Scientist: The target is a DUF3168 domain-containing protein from Enterobacteriaceae.

Target sequence: MTEDDLYPLLASLAGGKVYPYVAPLGSDGQPSIAPPWVIFSIITNVAADVLCGQAESVVSVQVDVYSSAITEARTIRDMALDAVQMLKPESIVKTPGYETDLRYHRATLEFQLTV

Starting binder: SLSPKQQEKLERKLANLDRALRRFRRRKARGEVGDDPLDAWYDYLAQMSDRQLRRQMRKFIRRFGN

Co-folded model of the target and the binder:
């Protein structure tokens, strides 16, 4: 499981503004793109990996959706969950967030894959 | 300015991004880069030094989440 396996499933979300790990930022630290956008990350759980010794069997994925409207952020997050169902996600967690300085809502999806 | 959990997440994300960029560089060397938005984004990130990339990732984690 790599970013290249995950990206095609998410690529149509947010009008195609889908990026691994980092979204475009301008020199002023502000986003250089308009919301909505999607960030996805493959996260190795270091503490659990050290205890288990079978890190390649479980992979954590985080998908963050940013939008100026909370309903849009939640809708795109739910579309992301639907888009990854073929991967048989487990331990699904949905977390809300809000970036006060930028007035963006964040809808986060986390799940695990057995690979 | 990052919390301990944010710092740990930063290191994990950087390691995975570095592996993705290494795969991209190998494809580019073989002439296998397409014109899709992901390859364009990887090409942009691949031009950064490790220090620049770490700075961008830290800035993003601090500004936009955990």
């Amino acid at each position: 499981m790599t970013e290249d396996d995950l990206y095609p499933l998410l690529a149509s979300l947010a009008g195609g503004k889908v990026y691994p790990y980092v979204a475009p930022l301008g020199s002023d630290g502000q986003p250089s793109i308009a919301p909505p956008w999607v960030i996805f990350s493959i996260i190795t759980n270091v503490a659990a990996d050290v205890l288990c010794g079978q890190a390649e069997s479980v992979v954590s994925v985080q998908v963050d959706v940013y939008s100026s409207a909370i309903t849009e952020a939640r809708t795109i997050r739910d579309m992301a969950l639907d888009a990854v169902q073929m991967l048989k996600p487990e331990s699904i967690v949905k977390t809300p967030g809000y970036e006060t300085d930028l007035r963006y809502h964040r809808a986060t999806l986390e799940f695990q894959l057995t690979v | 300015s990052l919390s301990p959990k944010q710092q740990e997440k930063l290191e994990r994300k950087l390691a995975n991004l570095d592996r993705a960029l290494r795969r991209f560089r190998r494809r580019k060397a073989r002439g296998e880069v397409g014109d899709d938005p992901l390859d364009a984004w990887y090409d942009y990130l691949a031009q950064m030094s490790d220090r620049q990339l770490r700075r961008q990732m830290r800035k993003f984690i601090r500004r936009f989440g955990n």

All structures here are computed, and each effect on binding is inferred from those models rather than measured.

The first step is E8V, at a first-helix position with no lasting target contact. What happens?

Colleague: The modelled interface is essentially unchanged. Valine doesn't engage the target either, so the starting design remains the parent, the best so far, on which each step builds.

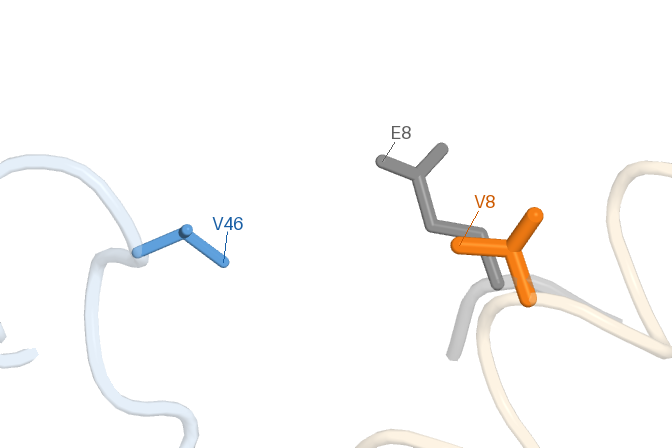
E8V near target V46, with the old side chain gray, the new one orange and target residues blue. The close-ups each come from a single predicted structure, whose polar contacts are dashed; the description keeps to bonds found in a majority of the models.

Scientist: What about A20H? That first-helix alanine just grazes target E3.

Colleague: The modelled interface deteriorates, and the parent stays. The binder can't be placed reliably, so crowding by the larger histidine is only a guess.

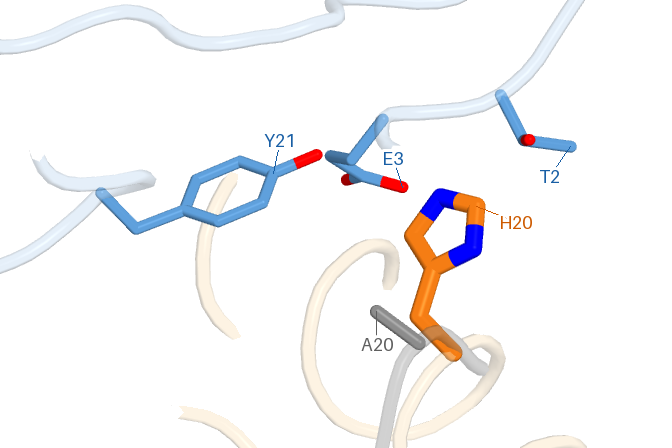
A20H with target T2, E3 and Y21.

Scientist: And K13L with N16I? Both original residues lie against target Y21, and N16 also hydrogen-bonds to the target's I42 backbone.

Colleague: There is a large deterioration, and the pair is dropped. No trustworthy pose emerges. Isoleucine's side chain cannot hydrogen-bond, which may matter, but either substitution could be responsible.

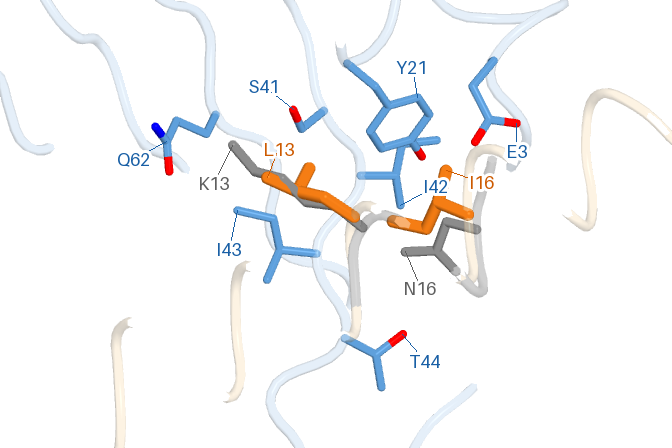
K13L and N16I laid onto the parent's pose, with target residues including Y21, I42 and T44.

Scientist: Near the binder's C-terminus, G65 brushes target R106. How does G65D fare?

Colleague: About the same, so glycine stays. Aspartate forms a salt bridge with R106, but the cost of shedding water may cancel the benefit.

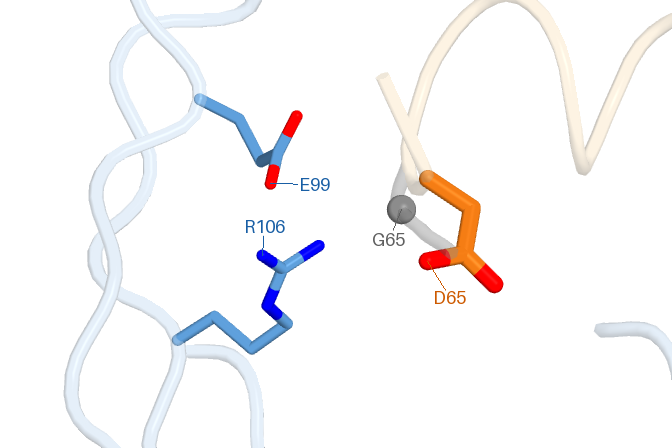
G65D beside target E99 and R106.

Scientist: Then N66T, where the terminal asparagine lightly touches target Q62?

Colleague: The modelled interface holds level, and the parent stands. Threonine finds no stable partner, while binder M57, F60 and R63 lose some packing, apparently at little cost.

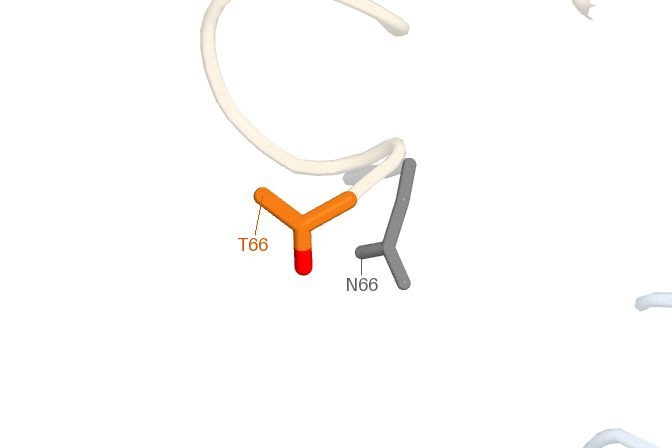
N66T, with the parent laid onto the new pose.

Scientist: Next come P37I and R63W. In the second helix, P37 skims target Y7, while R63 in the tail rests against target L102.

Colleague: The modelled interface deteriorates sharply, so neither is kept. With no dependable pose, contacts can't explain why.

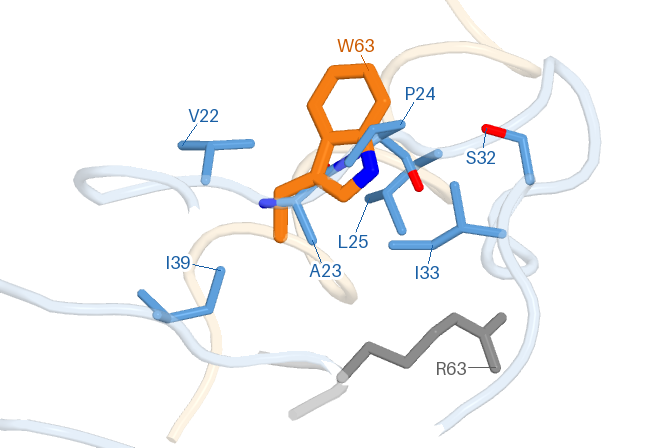
R63W laid onto the parent's pose, with target residues including V22, A23 and L25.

Scientist: What does R62P do? That arginine, just past the third helix, has no consistent target contact.

Colleague: It improves the modelled interface greatly and gives us a new parent. Proline packs against target R106. Binder K9 gains a salt bridge to target E110, and binder L38 and F60 reach target D4 and L102 respectively, though R63 and F64 in the tail lose packing. Proline restricts the backbone, which may settle the tail in a useful position.

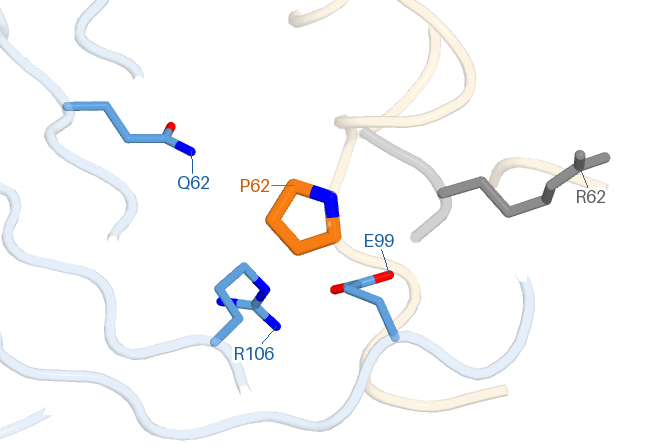
R62P with target Q62, E99 and R106, the previous binder laid onto the new pose.

Scientist: Now G34K, W41Y and F64D. In the binder's loops, G34 has no regular partner and F64 only grazes target P96 to Y98 and R106. In the second helix, W41 covers target Y19, P20 and V22 to P24, hydrogen-bonding to the V22 backbone.

Colleague: Together they improve the modelled interface, and all three carry forward. Tyrosine keeps the hydrogen bond and the packing with target Y19, P20 and P24, so a smaller aromatic donor seems sufficient. K34 and D64 make no steady contacts, but binder R19 reaches target V46, and binder R27 pairs with target D4. No single substitution can take the credit.

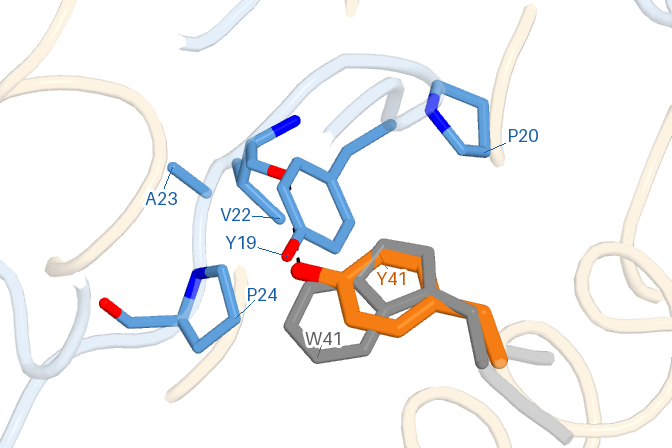
W41Y with target Y19, P20, V22, A23 and P24.

Scientist: How about N16F, L17A and L38M? Binder N16 and L17 touch target Y21, with N16 also bonding to the target backbone at I42 and T44. L38 meets target D4, Y7 and P20.

Colleague: The modelled interface deteriorates, so the parent stays. A17 and M38 keep the same partners. Phenylalanine spreads along target I42 to N45 but loses the hydrogen bonds. Both steps replacing N16 with a hydrophobic residue fare poorly, suggesting those bonds matter, though neither isolates the position.

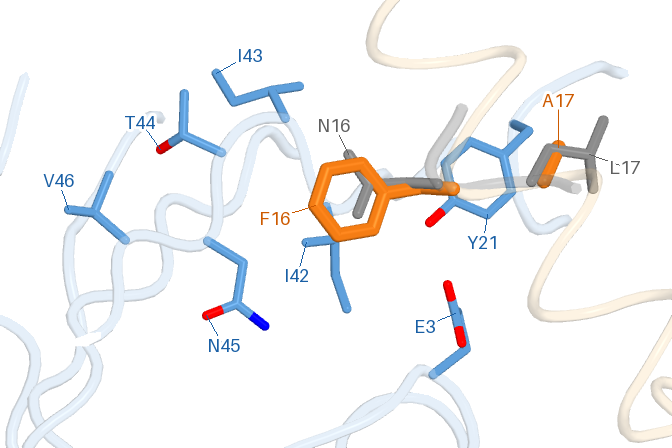
N16F and L17A with target residues including Y21 and I42 to N45.

Scientist: And K59F? This third-helix lysine leans on target L25 and hydrogen-bonds to the target's G29 backbone.

Colleague: That brings a deterioration and isn't kept. The ring contacts target L25 and L102, which probably fails to repay the lost hydrogen bond. Binder R19 also leaves target V46.

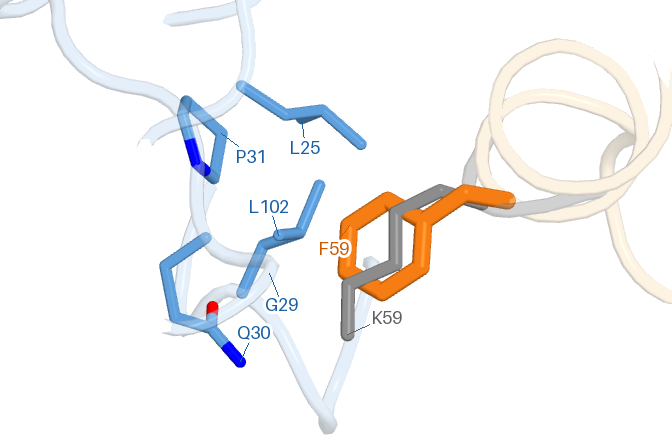
K59F with target residues including L25, G29 and L102.

Scientist: Suppose K59F comes with D43E, at a second-helix position that doesn't engage the target?

Colleague: Again the modelled interface deteriorates, and the parent stands. E43 finds no partner, and although F59 also reaches target P31, the bond to G29 is still missing.

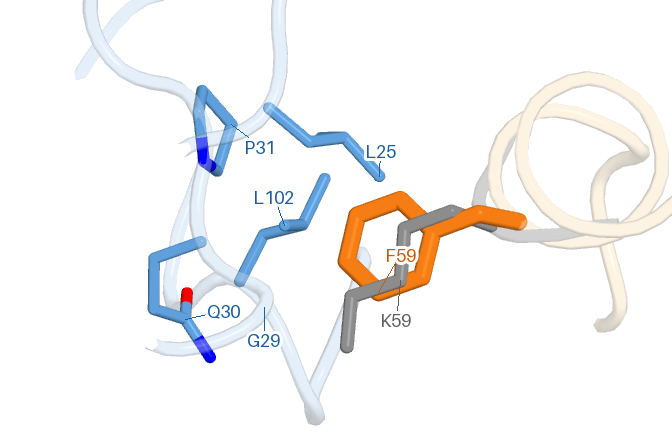
K59F in the variant carrying D43E, near target L25, P31 and L102.

Scientist: What of L17Q, K59E and F60L? L17 touches target Y21, K59 holds target L25 and G29, and F60 nestles among target V22, A23, L25, I39, Y66 and L102.

Colleague: The modelled interface deteriorates severely, and all three are discarded. Q17 still meets Y21, but E59 disengages and L60 retains only V22. Binder R27 and R63 lose salt bridges too. Underfilling the hydrophobic pocket is a plausible cause, though inseparable from the other changes.

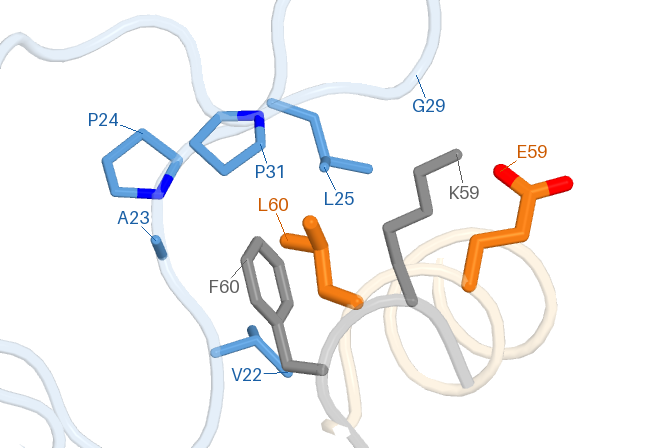
F60L and K59E near target V22, L25 and G29, with the parent laid onto the new pose.

Scientist: Then P37A with K59F, replacing the proline that skims target Y7 and that same lysine?

Colleague: The result is a deterioration, leaving the parent in place. Alanine still grazes Y7, while F59 packs only against target L102. All three K59F variants lose the G29 bond, which supports a role for lysine's amino group.

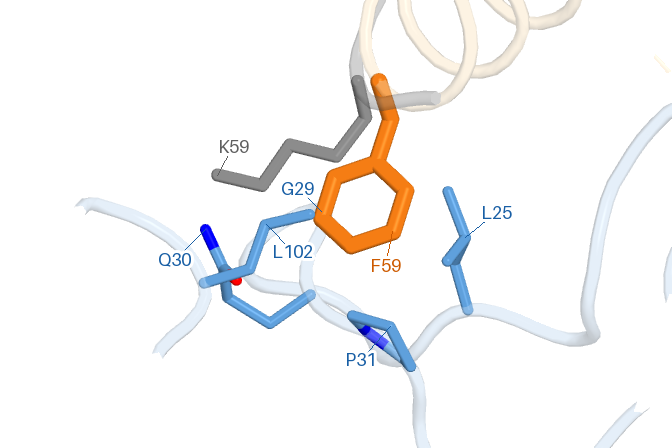
K59F in the variant carrying P37A, near target L25, G29 and L102.

Scientist: How do Q56M and F60W fare? In the third helix, Q56 touches target L25, and F60 occupies that hydrophobic pocket.

Colleague: The modelled interface improves, and this becomes the parent. Methionine spans target V22 and L25. Tryptophan keeps phenylalanine's partners, adds target P31 and W37, and hydrogen-bonds to the target's A23 backbone. Binder K34 also pairs with target D4, while a few contacts elsewhere lapse. A larger ring with an NH donor seems to suit the pocket, although methionine may share the credit.

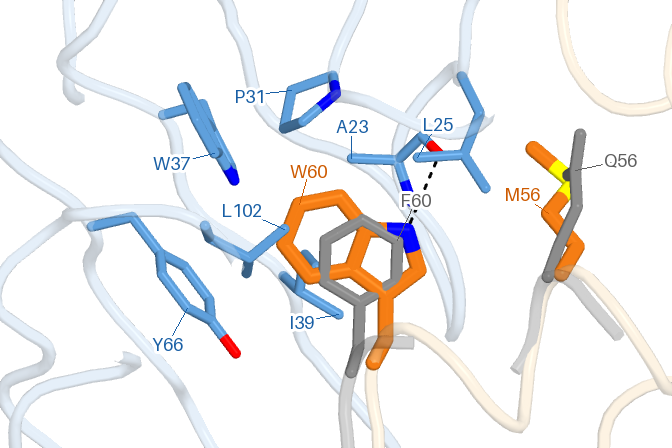
F60W and Q56M with target residues including A23, L25, P31 and W37.

Scientist: Back in the first helix, what about K9R, R12Q and K13R? K9 hydrogen-bonds to target Q62, R12 touches target I43, and K13 lies against target S41 and I43.

Colleague: There is no appreciable change, so they aren't adopted. R9 disengages, but R13 takes over the bond to Q62, and both Q12 and R13 touch I43. The exchanges appear to balance.

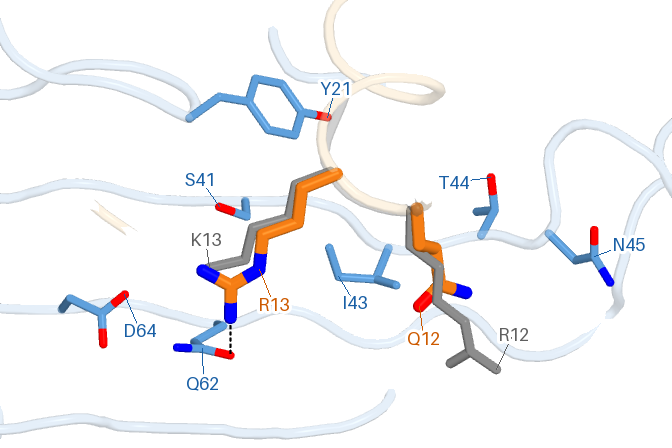
K13R and R12Q with target residues including S41, I43 and Q62.

Scientist: And Q47H, where the second-helix glutamine has no persistent target contact?

Colleague: The modelled interface stays much as it is, and the parent remains. Binder K13 regains target Y21, but histidine itself engages nothing, which probably explains the indifference.

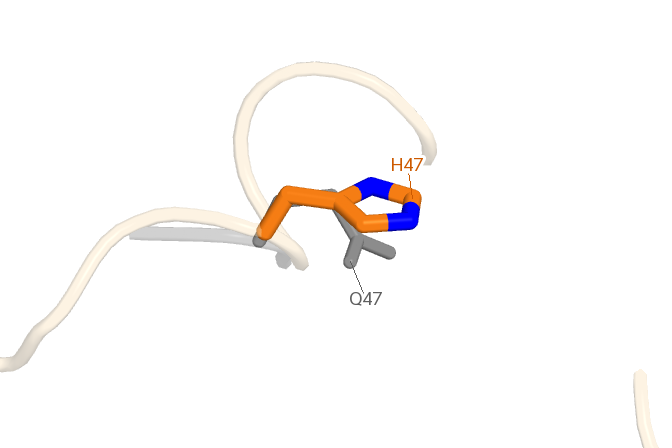
Q47H on the binder.

Scientist: Which design is best overall?

Colleague: The one carrying G34K, W41Y, Q56M, F60W, R62P and F64D. Its interface is confidently predicted and greatly improved over the starting model.

Final binder: SLSPKQQEKLERKLANLDRALRRFRRRKARGEVKDDPLDAYYDYLAQMSDRQLRRMMRKWIPRDGN

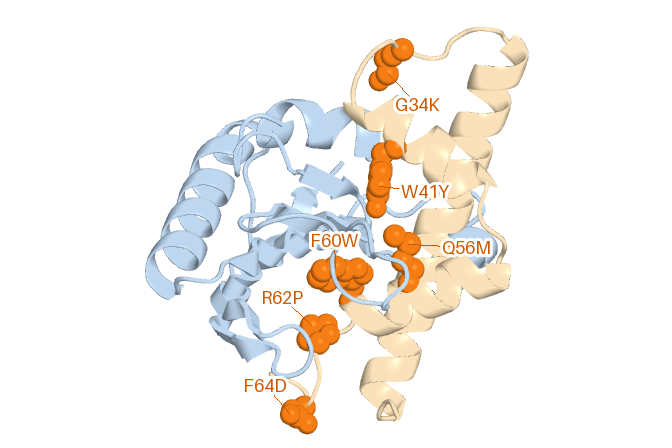
The final complex, with the target pale blue, the binder pale orange and side chains that differ from the start as orange spheres.

Scientist: So what does this target want from a binder?

Colleague: The predictions favor a large aromatic at binder position 60, in the pocket lined by target A23, L25, P31, W37, I39 and Y66. Tryptophan there, paired with methionine at 56, does best. They also favor lysine at 59 to bond with the target's G29 backbone, and proline at 62 against target R106, the only substitution shown to help alone.

Binder position 41 appears to suit an aromatic hydrogen-bond donor facing target Y19 to P24, with binder L38 and Y42 packing against P20. Position 16 seems to need a polar side chain such as asparagine beside target I42 and T44, while binder R23 and K34 complement the target's acidic E3 and D4.

The models argue against histidine at 20 and phenylalanine at 59. Less certainly, because these come in combinations, they disfavor hydrophobic residues at 16, glutamate at 59, a smaller side chain at 60, and P37I with R63W. Extra packing seems a poor trade here when it costs a hydrogen bond to the target's backbone.